# Designing a Minibinder for a Greasy Helix Ringed by Charge

The target is molybdenum cofactor guanylyltransferase from Notoacmeibacter, an enzyme that attaches GMP to the molybdenum cofactor. The chain used here may be only one domain of it.

Target sequence: MQPAGIILAGGEARRMGGRDKPLLELAGKPLMGHIVERLSPQVSSLAISANGDPERFSRFALPVLPDDTPMGPLSGVLSGMDWAASLENPPRQIVTIAGDTPFVPRDLVLRFDIAAEGEAERIVLATSNGRRHPTICLWPVSLRHALRRWLAESESSKVLGFIHRHDFSLADFQTAEDADPFFNINTPEDLEAARIRAEDES

The site poses a mixed problem. One target helix offers a greasy strip, Val109, Leu110 and Ile114, but charged residues crowd around it: Arg111 on one side, and Asp113, Glu117, Glu119 and Asp172 on others. A binder must bury oily side chains against the strip while meeting each charge with a suitable partner.

The starting point is a 77-residue minibinder with three helices. Helix 1 lays Leu7, Ile8, Ile11 and Met12 on the strip. Helix 2 brings Arg43, Lys50 and Lys54 to the acidic residues and Trp55 to Val109 and Leu110. Helix 3 reaches the target's edge near Pro41.

Starting binder sequence: LEELDALILQIMLEALRRLRREKAARGEASGGDNGLSPEDYARFERTLRKVMKKWQGPDYDQAKAQELAAEIRADRR

Here is the predicted structure of the unmutated complex.
């Protein structure tokens, strides 16, 4: 069954220079726009997880799920799981992606399904070039009860801490360093590097 | 039909080749051609069957799956 998609636009990945990272322009389109274009064909439904005024994302015509707790990325993941479970035809899985990763692979979900070996109840964690990307995962919706408990009871909100307590596998997206699909935008230099890459790929 | 299955197989073969290279780099490769065990190949075959069945299943929109496969192949070119 096709997963729902959740773009994580809150927490650590939300701002650069007083502006929301997902709204920064890259090659004439906001980062969120690049992510939506690449991820939307891969998912059954798509939503944005963010705190603050949802109107700033209104141009994308997607549901904006509140993430009012400062618990890190896992609170956005939980909001996404709860939203997915509430859908009229609820998917069994969600895929999460950070709002500062404009080059998200067009085969992300397929590679996740392969790494899960077709198992519906397995977490898949993305890796590339020796790095684990805890915000880029395939999650069973059935884990929402355990995740809610973890967030309520744990003193640590580290994503890897939760993942390691459950069945999981890695999906490796090994590429050349300058073609990393999970390259994220943290600095103006990162944005300039991304502009060069987007022009070369056009 | 054939384009989606071919794409899934292609990506899985890439993963199998990476496993072979990793085993060789760690000195775990056998003396055989590929350095992969019968268990490695059995796991590959099971995964391929499950993933193809999932993506060809009744809950997945086949027209959307075909469009996605075309986009992925265009992007990989």
């Amino acid at each position: 069954m096709q997963p729902a998609g959740i773009i994580l636009a809150g927490g650590e990945a939300r701002r650069m220079g007083g502006r929301d990272k997902p709204l920064l322009e890259l090659a004439g389109k906001p980062l969120m726009g690049h992510i939506v274009e690449r991820l939307s064909p891969q998912v059954s439904s798509l939503a944005i997880s963010a705190n603050g005024d949802p109107e700033r994302f209104s141009r994308f015509a997607l549901p904006v799920l509140p993430d009012d707790t400062p618990m890190g990325p896992l609170s956005g993941v939980l909001s996404g799981m709860d939203w997915a479970a509430s859908l009229e035809n609820p998917p069994r899985q969600i895929v999460t992606i950070a709002g500062d990763t404009p080059f998200v692979p067009r085969d992300l979900v397929l590679r996740f399904d392969i790494a899960a070996e077709g198992e519906a109840e397995r977490i898949v964690l993305a890796t590339s070039n020796g790095r684990r990307h805890p915000t880029i995962c395939l999650w069973p919706v059935s884990l929402r009860h355990a995740l809610r408990r973890w967030l309520a009871e744990s003193e640590s909100s580290k994503v890897l801490g939760f993942i390691h307590r459950h069945d999981f596998s890695l999906a490796d997206f090994q590429t050349a360093e300058d073609a990393d699909p999970f390259f994220n935008i943290n600095t103006p230099e990162d944005l300039e590097a991304a502009r060069i890459r987007a022009e070369d790929e056009s | 039909l054939e384009e989606l299955d071919a794409l899934i197989l292609q990506i899985m073969l890439e993963a199998l080749r990476r496993l072979r290279r990793e085993k060789a780099a760690r000195g775990e490769a056998s003396g055989g051609d590929n350095g992969l065990s019968p268990e490695d190949y059995a796991r590959f075959e099971r995964t391929l069957r499950k993933v193809m069945k999932k993506w060809q299943g009744p809950d997945y929109d086949q027209a959307k799956a075909q469009e996605l496969a075309a986009e992925i192949r265009a992007d990989r070119r």

Every structure and ranking here is computed by a prediction model, not measured. Each variant is compared with the reference, the best design so far, and replaces it only by ranking higher. Whether any of these designs binds in reality is unknown.

1. The first variant carries M12L + E14F, both on helix 1. It ranks far lower than the reference. Met12 rests on the target's Ile114, and Leu12 still does. Glu14 forms a salt bridge with the target's Arg111, whereas Phe14 has no steady contact. Losing a negative charge beside an arginine may be part of the cost, but the two edits are not separated.

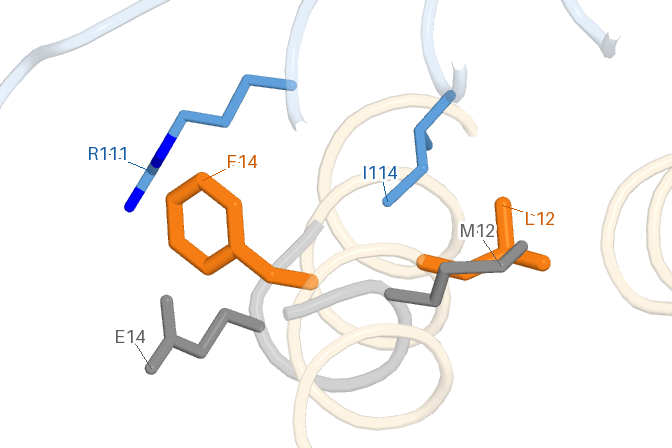
M12L + E14F beside the target's Arg111 and Ile114, with the old side chains in gray, the new ones in orange and the target in blue. Here and below, any dashes link polar atoms that lie close in one sampled model; some don't hold up in repeat predictions, and the text doesn't count them.

2. Next comes Y60M, in the loop before helix 3. This variant ranks far lower. In the reference, Tyr60 lies against the target's Gln2; with Met60, the model no longer places the residue with confidence. Methionine lacks tyrosine's aromatic ring and hydroxyl, which may matter here, though one contact with Gln2 hardly explains so large a drop.

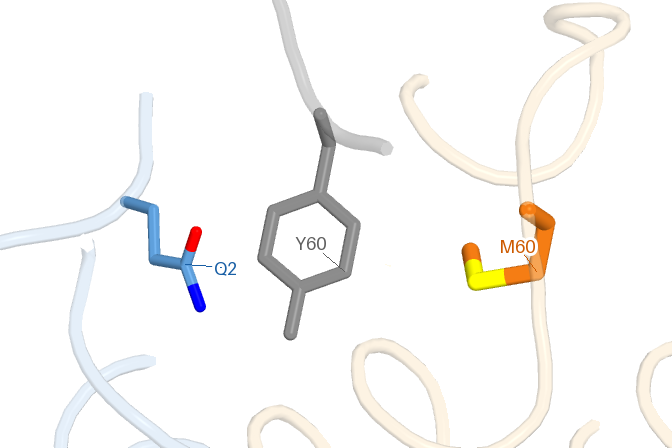
Y60M near the target's Gln2, with the variant laid onto the earlier design's pose.

3. Y60H + E71D revisits the loop and adds an edit on helix 3. Again the ranking is far lower. His60 keeps a ring but is smaller and more polar than tyrosine, and its placement is uncertain. Glu71 only grazes the target's Pro41 and Arg106 to begin with, and Asp71, a shorter acid, is not confidently placed either. The contacts cannot say which edit matters more.

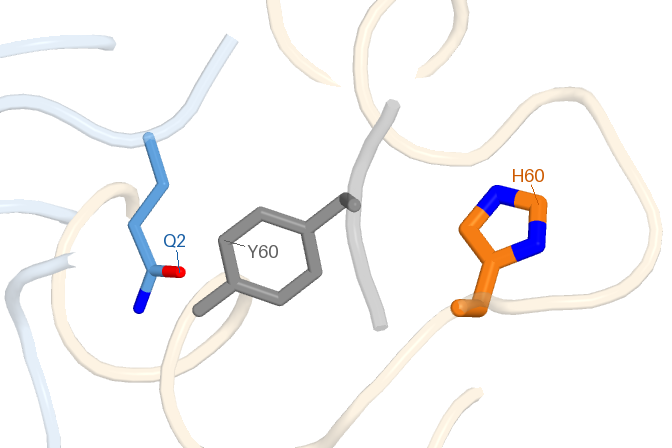
Y60H near the target's Gln2, with the variant laid onto the earlier design's pose.

4. Helix 3 takes both edits in K64E + I72G, and the variant ranks far lower. Lys64 sits against the target's Pro41 and hydrogen-bonds to the backbone of Val43; Ile72 covers Arg106 and Asp107. Neither Glu64 nor Gly72 keeps a steady contact. The binder also shifts, and Leu7 and Ile8 come away from Leu110. Reversing one charge and removing a greasy side chain probably both weaken this edge, but their shares are unknown.

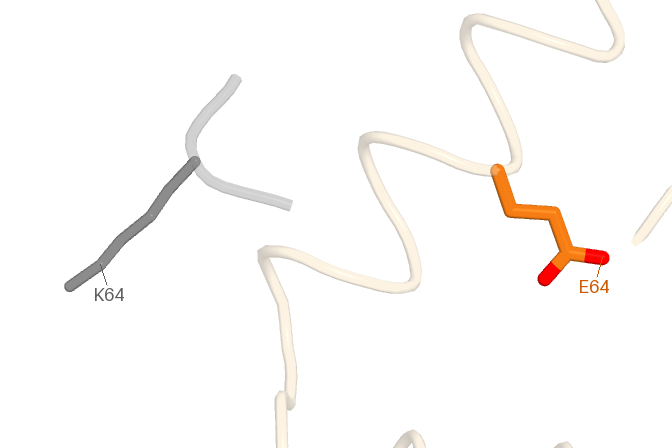
K64E, with the old binder laid onto the new pose and no target residue close enough to be drawn.

5. A single edit, E71L, returns to helix 3. The variant ranks higher and becomes the new reference. Where Glu71 only brushed Pro41 and Arg106, Leu71 settles against the target's Pro41. Lys64 also gains a hydrogen bond to the backbone of Ser40, while Glu14 loses its salt bridge with Arg111. A greasy side chain plausibly suits a proline better than an acid does.

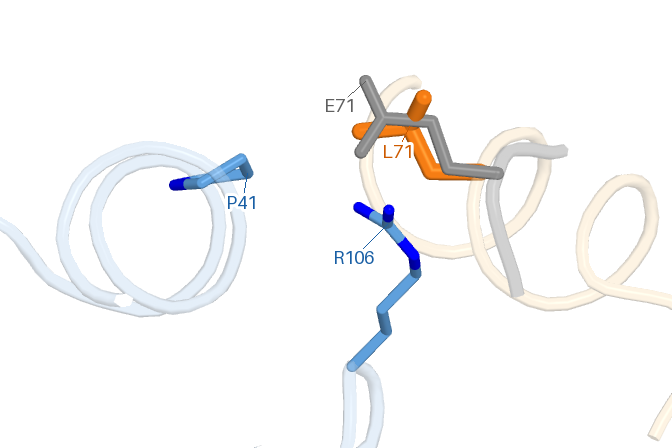
E71L beside the target's Pro41 and Arg106.

6. K54F changes the middle of the interface, on helix 2. It ranks far lower than the reference. Lys54 hydrogen-bonds to the target's Gln93 and both packs against and forms a salt bridge with Asp113. Phe54 can offer neither a charge nor a hydrogen bond, and the model does not place it confidently. Leaving Asp113 without its positive partner is the likely problem.

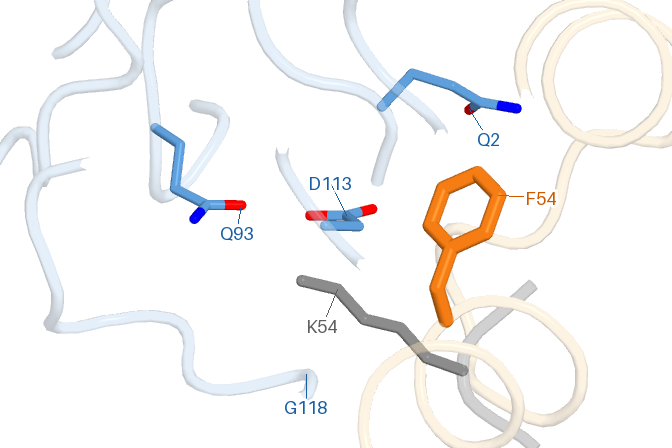
K54F among the target's Gln2, Gln93, Asp113 and Gly118, with the variant laid onto the earlier design's pose.

7. Also on helix 2, T47K + W55L yields a variant that ranks far lower. Thr47 nestles against Ile114 and Glu117; Trp55 covers Val109 and Leu110 while hydrogen-bonding to Asp113. Both replacements lose a confident placement. Leucine is greasy but smaller than tryptophan and cannot hydrogen-bond through its side chain, a plausible reason for some of the loss. How much Lys47 adds is unclear.

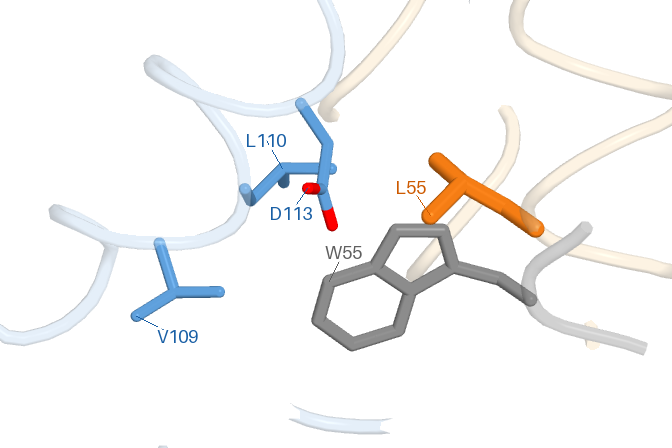
W55L beside the target's Val109, Leu110 and Asp113.

8. The pair V51L + I72M spans helices 2 and 3, and it ranks lower. Leu51 actually touches more of the target than Val51 did, reaching Leu110 and Asp113 as well as Ile114. Met72, however, loses Ile72's hold on Arg106 and Asp107, and Arg43 no longer packs against Glu117. The larger residue at 51 may crowd its neighbors, but the contacts do not settle it.

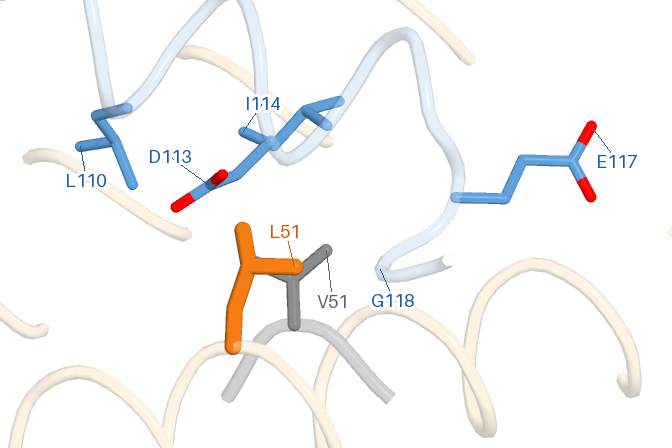
V51L among the target's Leu110, Asp113, Ile114, Glu117 and Gly118.

9. L7V + R43E alters helix 1 and helix 2 together. The variant ranks lower. Val7, smaller than leucine, hardly reaches Leu110. At position 43, a salt bridge with the target's Glu117 gives way to two negative charges side by side. That repulsion is a likely contributor, although the pose shifts and Val7 may share the blame.

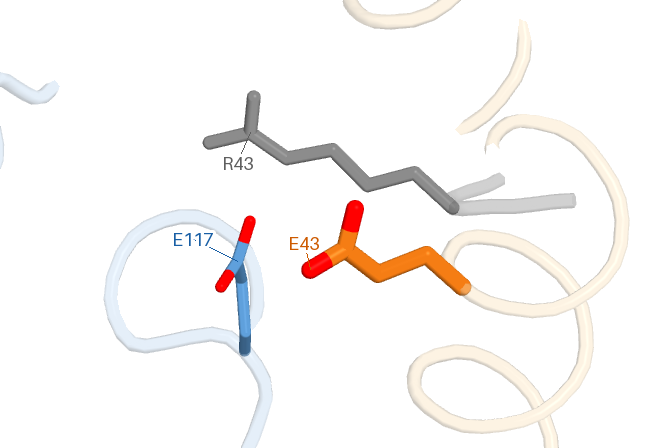
R43E facing the target's Glu117.

10. I8L + R77F joins a helix 1 edit to one at the chain's last residue. This variant ranks level with the reference, which stays in place. Leu8 moves from Leu110 to Ile114, while Leu4 takes up contact with Leu110. Arg77 has only a marginal contact with the target's Glu201, and Phe77 has no steady one. Exchanging two greasy side chains of similar size seems tolerable on a greasy strip.

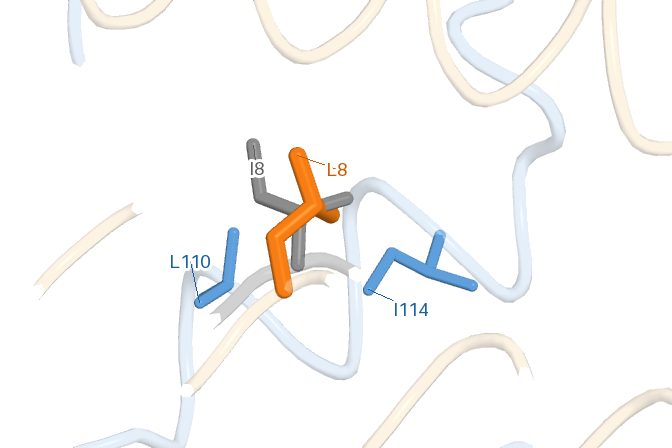
I8L beside the target's Leu110 and Ile114.

11. With R18N + K54Q, both positions trade a positive charge for a neutral amide. The ranking is about the same. Asn18 gives up Arg18's salt bridge with Asp172. Gln54 loses the contact with Gln93 and the salt bridge, yet still hydrogen-bonds to Asp113. Keeping a polar partner for that aspartate may be why this edit is tolerated where phenylalanine was not.

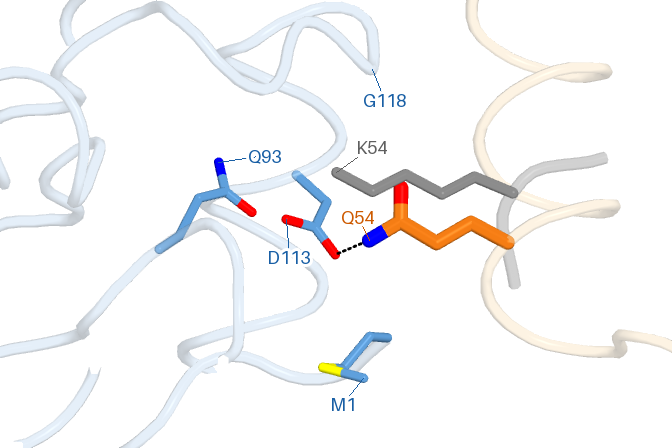
K54Q among the target's Met1, Gln93, Asp113 and Gly118.

12. R18N returns, this time in R18N + R77Y. There is no real change in rank. Asn18 loses the salt bridge with Asp172 and merely grazes Gln174, and Tyr77 finds no steady contact. The binder shifts: Glu14 pairs with Arg111, while Tyr60 leaves Gln2. The new salt bridge might offset the old one, but that is only a guess.

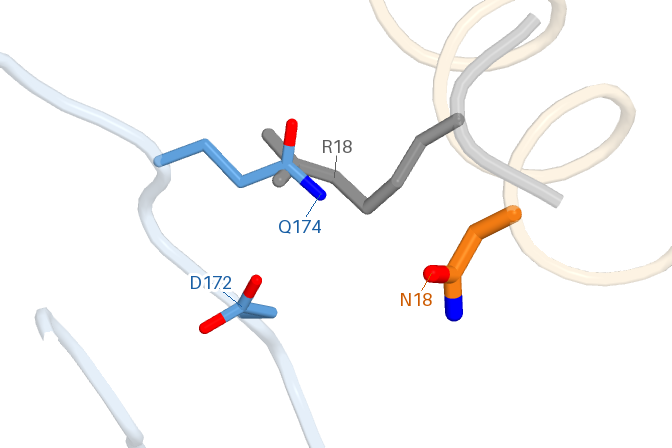
R18N near the target's Asp172 and Gln174.

13. W55Y + L71F replaces one aromatic residue with another and puts a ring on helix 3. The variant ranks on a par with the reference. Tyr55 still packs on Leu110 and hydrogen-bonds to Asp113, adding a hydrogen bond to the backbone of Leu110. Phe71 loses the contact with Pro41. Tyrosine, like tryptophan, combines a greasy ring with a polar group, which may be why it serves here.

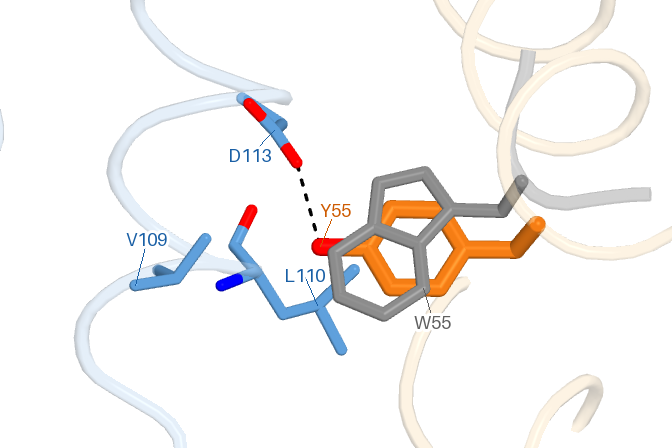
W55Y beside the target's Val109, Leu110 and Asp113.

14. R77K stands alone at the end of the chain. Its ranking is essentially unchanged. Arg77 scarcely meets Glu201, and Lys77 makes no steady contact at all. Both side chains are positively charged, and with so little contact to lose, a flat result is unsurprising.

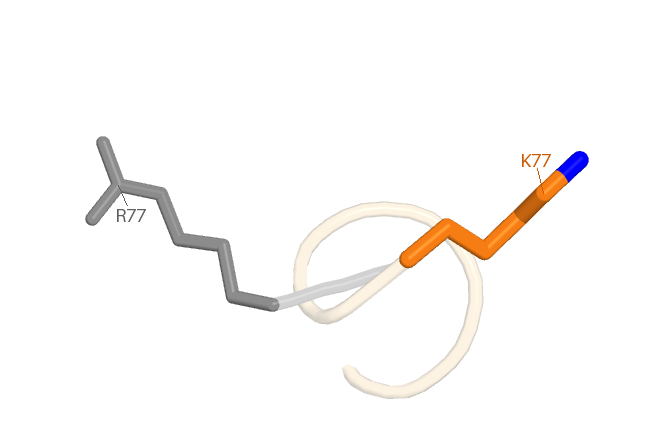
R77K, with the old binder laid onto the new pose and no target residue close enough to be drawn.

15. R21Q + R43Y pairs a helix 1 edit with another on helix 2. It ranks lower than the reference. Position 21 has no steady target contact before or after. Tyr43 still packs on Glu117 and hydrogen-bonds to it, but the salt bridge is gone. A neutral group is probably a weaker match than arginine for this glutamate, though R21Q could also have an effect that the contacts do not show.

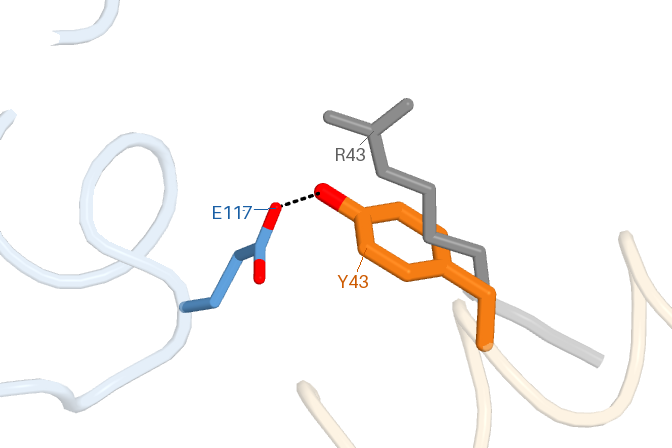
R43Y beside the target's Glu117.

16. L1H + K50R changes the first residue and a helix 2 position. The variant ranks higher and becomes the reference. Position 1 makes no steady contact with either residue. Lys50 has a salt bridge with Glu119; Arg50 keeps it, packs on Gly118 and hydrogen-bonds to the backbone of Glu117. Arginine's larger, multiply hydrogen-bonding head group plausibly suits this acidic loop, although L1H is not tested separately.

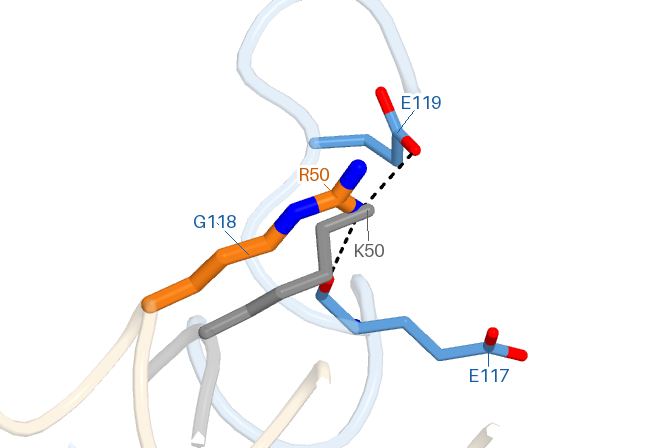
K50R among the target's Glu117, Gly118 and Glu119.

The best design overall is therefore the starting binder with E71L, L1H and K50R. It ranks far higher than the start.

Final binder sequence: HEELDALILQIMLEALRRLRREKAARGEASGGDNGLSPEDYARFERTLRRVMKKWQGPDYDQAKAQELAALIRADRR

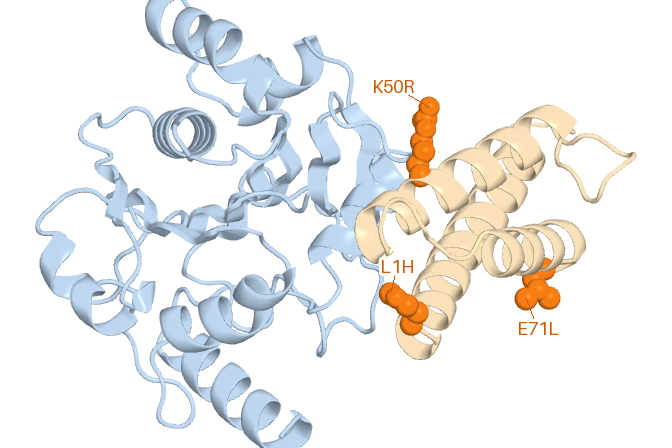
The whole final complex, with the target in pale blue, the binder in pale orange and the side chains that differ from the start as orange spheres.

## What this target wants from a binder

The predictions favor a greasy helix 1 laid along Leu110 and Ile114, supplied by Leu7, Ile8, Ile11 and Met12. Leucine seems acceptable at 8; the less favorable results at 7 and 12 came with other edits.

Around that strip, charge matching matters most on helix 2. Position 43 appears to want arginine opposite Glu117, since both glutamate and tyrosine fared worse, albeit in pairs. Position 50 favors arginine over lysine near Glu117 and Glu119, with the small doubt left by L1H. Position 54 needs a polar side chain for Asp113: lysine or glutamine, not phenylalanine. Position 55 suits an aromatic residue that can also hydrogen-bond, so tryptophan or tyrosine rather than leucine.

Not every salt bridge is essential. Arg18 can become asparagine without a clear predicted cost, and Glu14's link to Arg111 comes and goes among well-ranked designs. The last residue, 77, hardly matters.

Tyr60 is best left alone, though its contact with Gln2 does not explain why: that contact is absent from the final model too. On helix 3, leucine at 71 beats glutamate, but its contact with Pro41 is likewise not among the final model's confident ones, so the reason remains open. Avoid placing acids against Glu117, stripping Asp113 of its polar partner, or assuming that more contacts mean stronger predicted binding.